# Nanobody mutations against a hydrogenase maturation protease

The target was the hydrogenase maturation protease of Thiobacillus denitrificans: MSRVRIFGIGSSSGDDQAGWLTIDALLAAGLQCDDAMVIEKLDRPGANLIPLLDNTAWVILVDAMQGSGPAGRIQRFDQKDWPRYTKGLSTHGFGVIDALSLARELGRLPSRIDLYRIEIGSANPGEQAGDDIQAAAQQLARCIAADLIATLLQA

The starting nanobody, numbered sequentially along its chain, was: QVQLQESGGGLVQAGGSLRLSCAASGSTSNIIIMGWYRQAPGKEREQVAGILLGEFTYYADSVKGRFTISRDNDTVYLQMNSLKPEDTAVYYCAARDSYSLSSSGAKNYWGQGTQVTVSS

Computed backbone of the complex, before any changes:
Amino acid sequence: MSRVRIFGIGSSSGDDQAGWLTIDALLAAGLQCDDAMVIEKLDRPGANLIPLLDNTAWVILVDAMQGSGPAGRIQRFDQKDWPRYTKGLSTHGFGVIDALSLARELGRLPSRIDLYRIEIGSANPGEQAGDDIQAAAQQLARCIAADLIATLLQA
Amino acid sequence: QVQLQESGGGLVQAGGSLRLSCAASGSTSNIIIMGWYRQAPGKEREQVAGILLGEFTYYADSVKGRFTISRDNDTVYLQMNSLKPEDTAVYYCAARDSYSLSSSGAKNYWGQGTQVTVSS
């Protein structure tokens, strides 16, 4: 049973790599997957996210979504904030918040779940993520690592 | 087993600087997090700073911008600048020898502490 799972959710298309780049930054610093810690990129799993939430105490999710604000903005969403996750934004299909809401109804949420979103611009196939997105991914990796340090090194 | 030994504490005037060191010895190959706690008289021990894998850092809000943690092999350092009287405390080094969070064998190791006193 892993104690913490860190999932970067995205695709290979432009700024939609934001969650994957966050994972890359964590792995580049030397974090490694083992029985207690899972660190993975997910290619927009939809409902397949739900079984990945099982048998863990803590899940950290990094999503990317196009919004009206500046590209690279990082936001954190507690469960009380989930209803406003997509407010004012264009959504298609079954997204991260739909999977989380369904998992809650099924009683399959972990004890602690942290949801981060990087606001993105261009997500065209074949494009690299923009400089603002690359910087945001590095900053968010630092935030996640700080949470790991604060939580794991306790008196 | 891991043993931690702090050094570098002492008396300093407000606005001054000190550098704490903590050397780890013993079975150190699996230490993934090292950090510093402090305890002022009559207060609970509080986390000051930590470093994960020599790269990622955490700082308490009260010390951000003034303190810098770094790690070189099995030694962790805390550079303390712009010291204030409220930084007066015993500073303890801590280390965690595994990130296996589900294991009952995972534990923190503690140093004996080093006194830091900041006079006004």

All structures and binding changes described here were computer predictions, not laboratory measurements.

## CDR1 and CDR2 at the target's C-terminal helix

With histidine in place of Leu52 in CDR2, the nanobody was predicted to bind more weakly than its parent, the best design so far. The leucine had rested against the target's Leu31 and Ile149, whereas the variant could not be placed reliably. A polar ring probably suited these hydrophobic neighbors poorly.

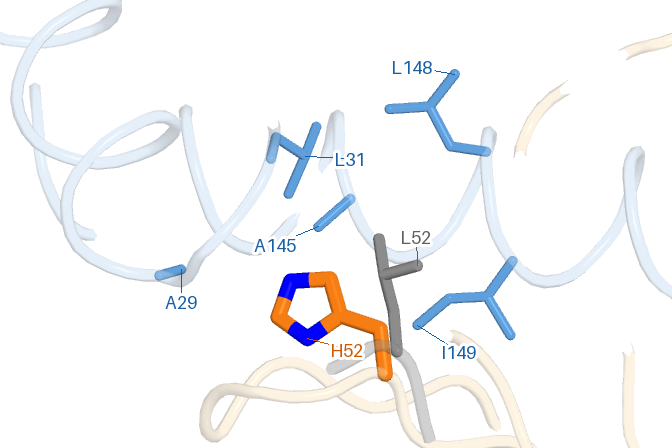
Histidine in place of Leu52 near Leu31 and Ile149, with the old side chain gray, the new one orange and target residues blue. Throughout, dashed lines are the polar contacts of just the one model drawn; a bond that most other predictions lack is treated as absent in the text.

Aspartate in place of Gly35 in CDR1 was predicted to diminish binding. The glycine had only grazed the target's Leu153, and the variant's position was uncertain. The mutation may have forced a charge into a space with little room or water.

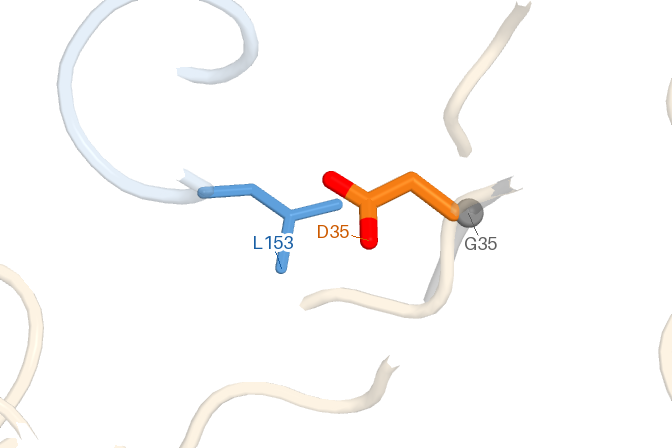
Aspartate in place of Gly35, laid onto the parent's pose near the target's Leu153.

## CDR3 near the target's N-terminus

Threonine in place of Ser102 left predicted binding about the same. Serine had brushed the target's Met1 and Ala36, and threonine brushed Arg3 and Ala36, so this peripheral site seemed to accommodate an extra methyl group. Contacts gained elsewhere, including nanobody Leu52 with target Leu148, brought no clear benefit, and the parent was kept.

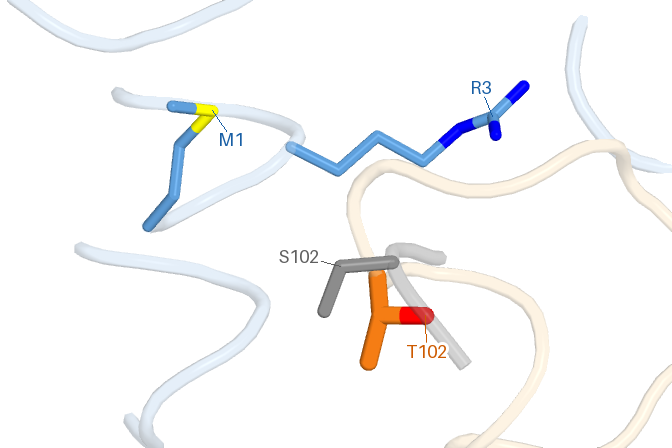
Threonine in place of Ser102, with the target's Met1 and Arg3.

## Around the target's Ile149 and Leu153

The variant with leucine in place of Ile51 in CDR2 underperformed in silico. Isoleucine had made only slight contact with the target's Ile149, and no dependable pose emerged for leucine. So marginal a contact did not explain the loss, though isoleucine's branching may have supported the nanobody's own strand.

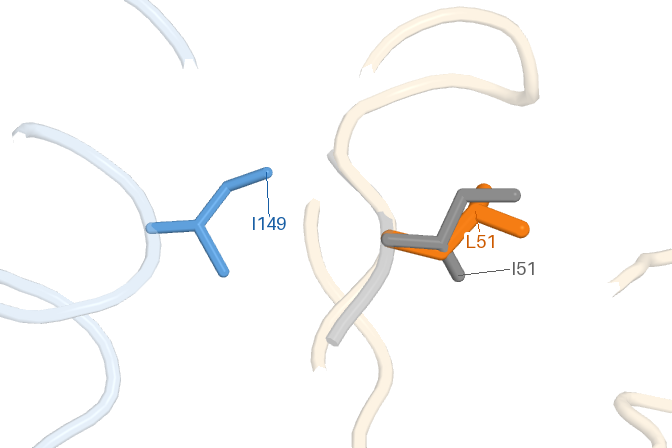
Leucine in place of Ile51, near the target's Ile149.

Phenylalanine in place of Ile33 in CDR1 was also predicted to weaken binding. Isoleucine had nestled against Ile149, Leu152 and Leu153 on the target's helix, but the variant lacked a trustworthy pose. The aromatic ring, although hydrophobic, was probably the wrong shape for this patch.

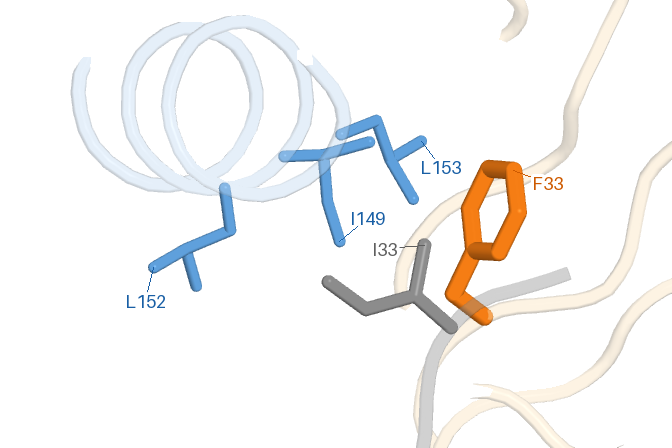
Phenylalanine in place of Ile33, with the target's Ile149, Leu152 and Leu153.

A nanobody carrying tyrosine in place of Gly50 in CDR2 was predicted to bind more weakly. Glycine had lain just within reach of the target's Ile149, and the variant's placement was unresolved. Having no side chain may have been what let the helix approach.

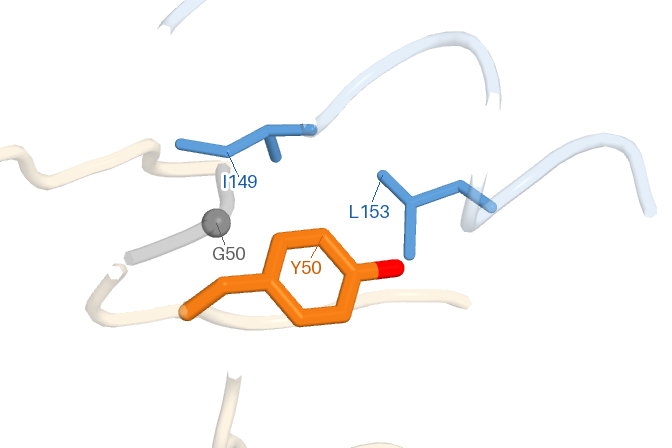
Tyrosine in place of Gly50, beside the target's Ile149 and Leu153.

## The CDR2 turn

Alanine in place of Gly54 was predicted to boost binding greatly, and this variant became the parent. Neither residue touched the target consistently. Elsewhere, nanobody Asn108 gained contact with target Leu153, while Arg96 and Leu101 lost packing against target Leu152 and Arg3, respectively. These shifts did not readily explain the gain. Alanine restricts the backbone more than glycine does, so it may have steadied the loop.

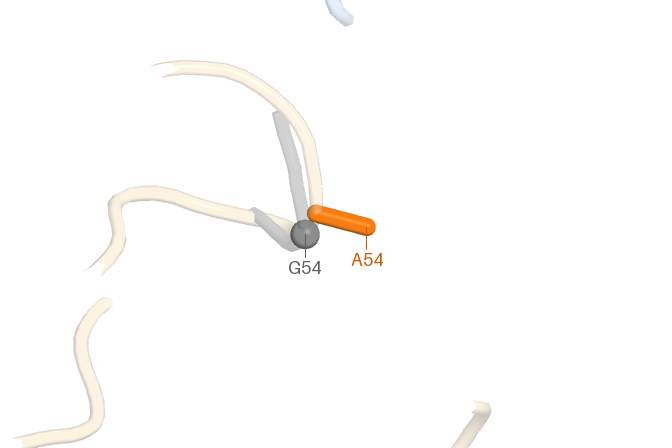
Alanine in place of Gly54, with no target residue close enough to be drawn.

## The hydrophobic face of the helix

On the Ala54 parent, leucine in place of Ile33 was predicted to diminish binding sharply. Isoleucine's fit against the target's Ile149, Leu152 and Leu153 gave way to an uncertain pose. Because the two residues are isomers, the loss pointed to branching and shape more than to size.

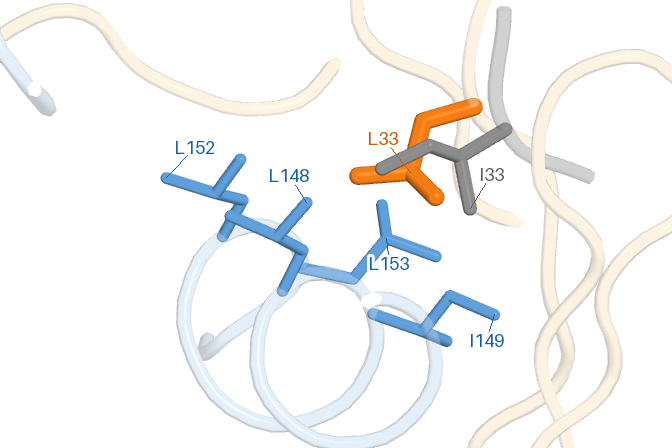
Leucine in place of Ile33, with the target's Leu148, Ile149, Leu152 and Leu153.

Aspartate in place of Gly35, tried on this parent, underperformed by a wide margin in silico. Glycine had again skimmed the target's Leu153, and the variant again found no reliable position. A carboxylate beside that leucine would probably have lost water without gaining a polar partner.

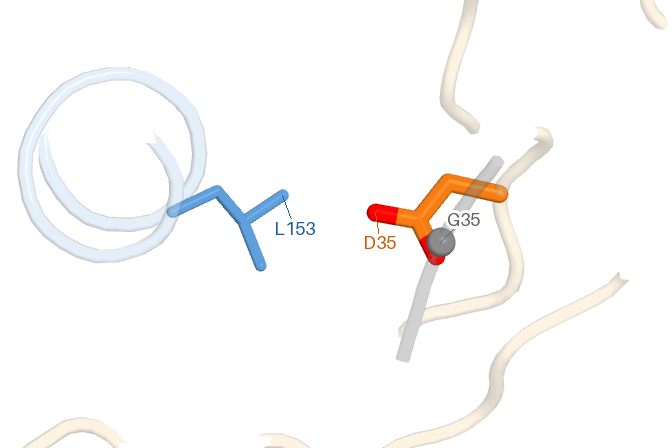
Aspartate in place of Gly35, next to the target's Leu153.

With valine in place of Gly50, the design was predicted to bind far more weakly. Glycine's light touch on the target's Ile149 was replaced by no well-defined arrangement. Valine is much smaller than tyrosine, which suggested that even modest bulk was too much here.

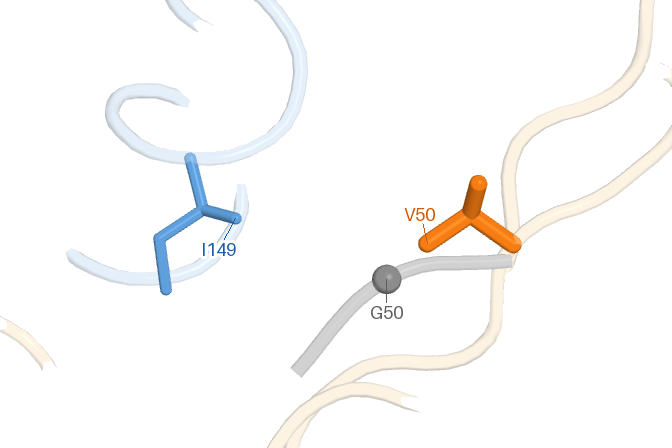
Valine in place of Gly50, near the target's Ile149.

Valine in place of Ile33 produced a large drop in predicted binding. Isoleucine had spanned the target's Ile149, Leu152 and Leu153, while the valine variant could not be positioned with confidence. Valine kept the branch near the backbone but lacked one carbon. Together with phenylalanine and leucine, it implied that both isoleucine's reach and its shape mattered.

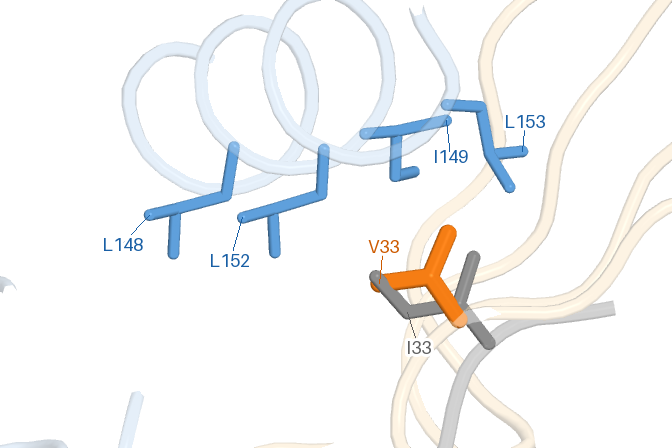
Valine in place of Ile33, with the target's Leu148, Ile149, Leu152 and Leu153.

## CDR2 and the target's Gly30–Gln32 loop

The variant with arginine in place of Leu53 outperformed its parent in silico and was carried forward, retaining Ala54. Leucine had leaned on the target's Gly30 and Leu31. Arginine gave up the Leu31 contact but stayed against Gly30, and formed hydrogen bonds to that residue's backbone and to Gln32. Its long chain and polar tip probably suited a loop with accessible hydrogen-bond acceptors.

Other contacts shifted too. The nanobody's framework residue Gln47 settled against target Ala150 and hydrogen-bonded to its backbone, and nanobody Phe56 reached target Ala141. Meanwhile, Leu52 and Asn108 lost packing against the target's Ala145 and Leu153, respectively.

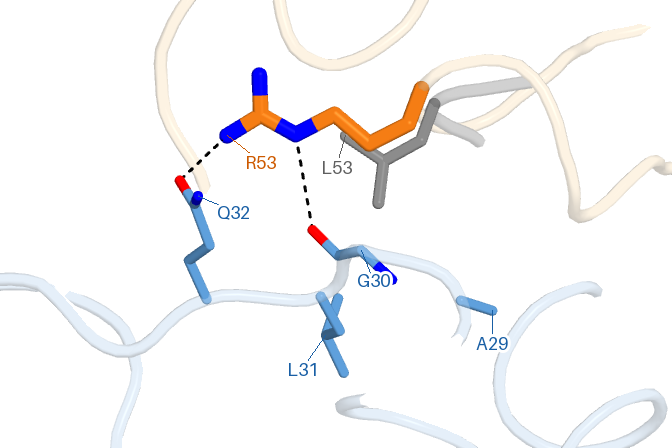
Arginine in place of Leu53, with the target's Ala29, Gly30, Leu31 and Gln32.

On the Arg53 and Ala54 parent, histidine in place of Leu52 was predicted to bind much more weakly. Leucine still bridged the target's Leu31 and Ile149, and the variant's pose was once more doubtful. Unlike its neighbor at position 53, this site appeared to need a nonpolar side chain.

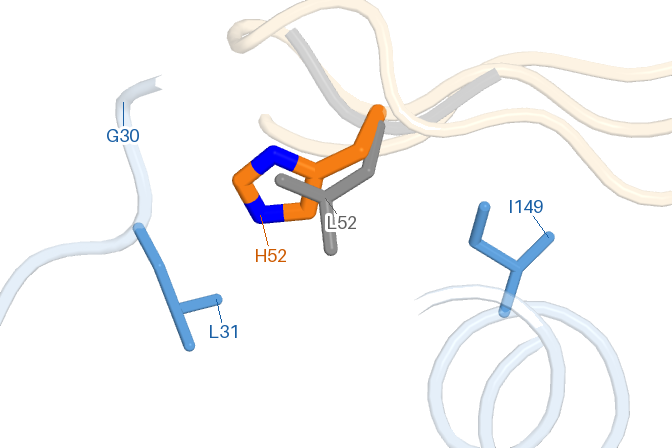
Histidine in place of Leu52, laid onto the parent's pose with the target's Gly30, Leu31 and Ile149.

## CDR3 and the target's termini

Aspartate in place of Ser102 made no appreciable difference in silico, so the parent stayed. Both residues only brushed the target's Ser2, although neighboring Leu101 lost its packing there. As with threonine, the site seemed too loosely engaged for its side chain to matter much.

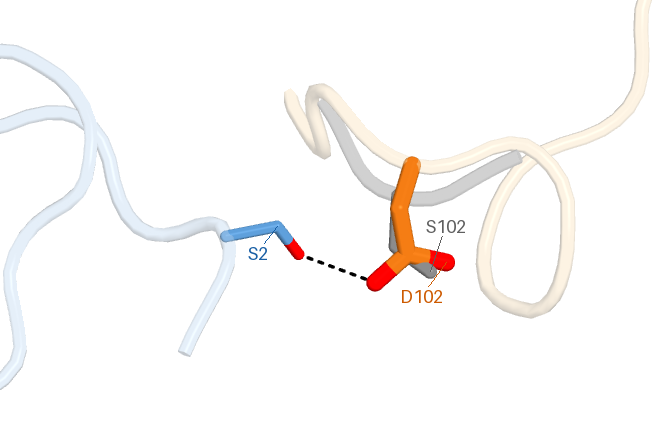
Aspartate in place of Ser102, near the target's Ser2.

Arginine in place of Asn108 was predicted to diminish binding. Asparagine had hydrogen-bonded to the backbone of the target's Leu153, and arginine bonded to the backbones of both Leu153 and Gln154. The contacts therefore did not explain the loss. Holding a long, flexible side chain still may have cost more than the added bonding returned.

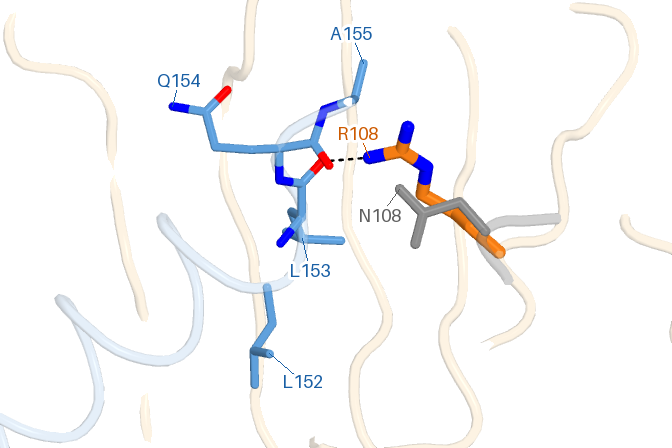
Arginine in place of Asn108, with the target's Leu152, Leu153, Gln154 and Ala155.

## The base of CDR2

Tyrosine in place of Gly50, tested on the Arg53 and Ala54 parent, was predicted to weaken binding severely. Glycine had lightly touched the target's Ile149 and Leu153, and the variant had no credible pose. Crowding against the helix was again the likely cause.

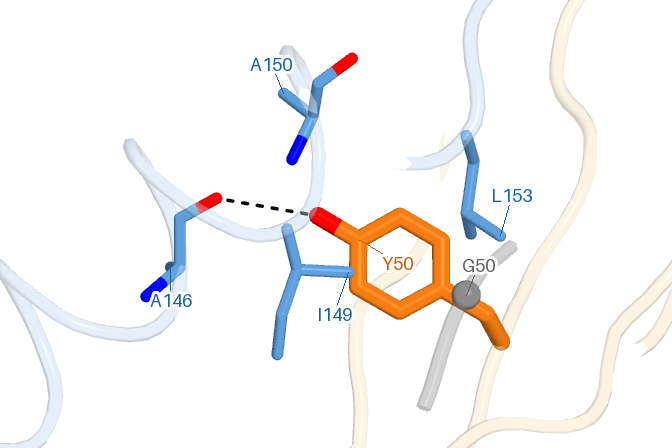
Tyrosine in place of Gly50, with the target's Ala146, Ile149, Ala150 and Leu153.

## The design and its interface

The best design carried arginine in place of Leu53 and alanine in place of Gly54: QVQLQESGGGLVQAGGSLRLSCAASGSTSNIIIMGWYRQAPGKEREQVAGILRAEFTYYADSVKGRFTISRDNDTVYLQMNSLKPEDTAVYYCAARDSYSLSSSGAKNYWGQGTQVTVSS

It was predicted to bind far more tightly than the starting nanobody, although its modelled interface was only moderately certain.

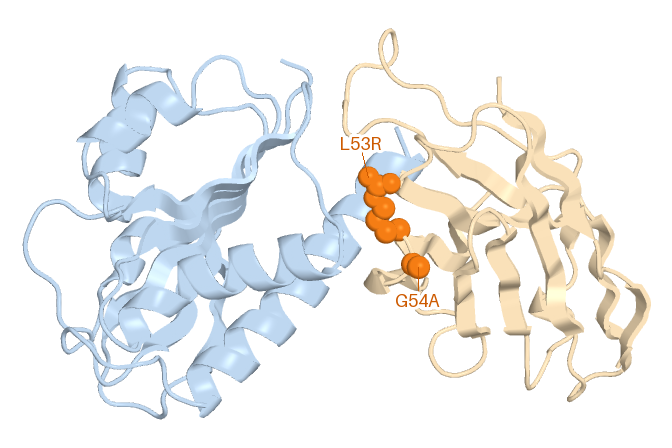
The whole complex, with the target pale blue, the nanobody pale orange and the Arg53 and Ala54 side chains as orange spheres.

The predictions favored a close aliphatic fit to the target's Leu31, Ile149, Leu152 and Leu153, supplied by nanobody Ile33 and Leu52. Aromatic Phe56 and Tyr58 covered more of the helix, Tyr37, Gln47 and Arg96 hydrogen-bonded to its backbone, and Tyr99 and Leu101 rested on hydrophobic residues nearby, though none of these was varied.

Around that core, the predictions preferred a long hydrogen-bond donor, arginine, at nanobody position 53, alanine at 54 and the compact asparagine at 108, while position 102 tolerated both small polar replacements. They argued against reshaping Ile33 or Ile51, putting a polar ring at 52, or adding bulk or charge at Gly35 and Gly50, where the target's helix appeared to need room.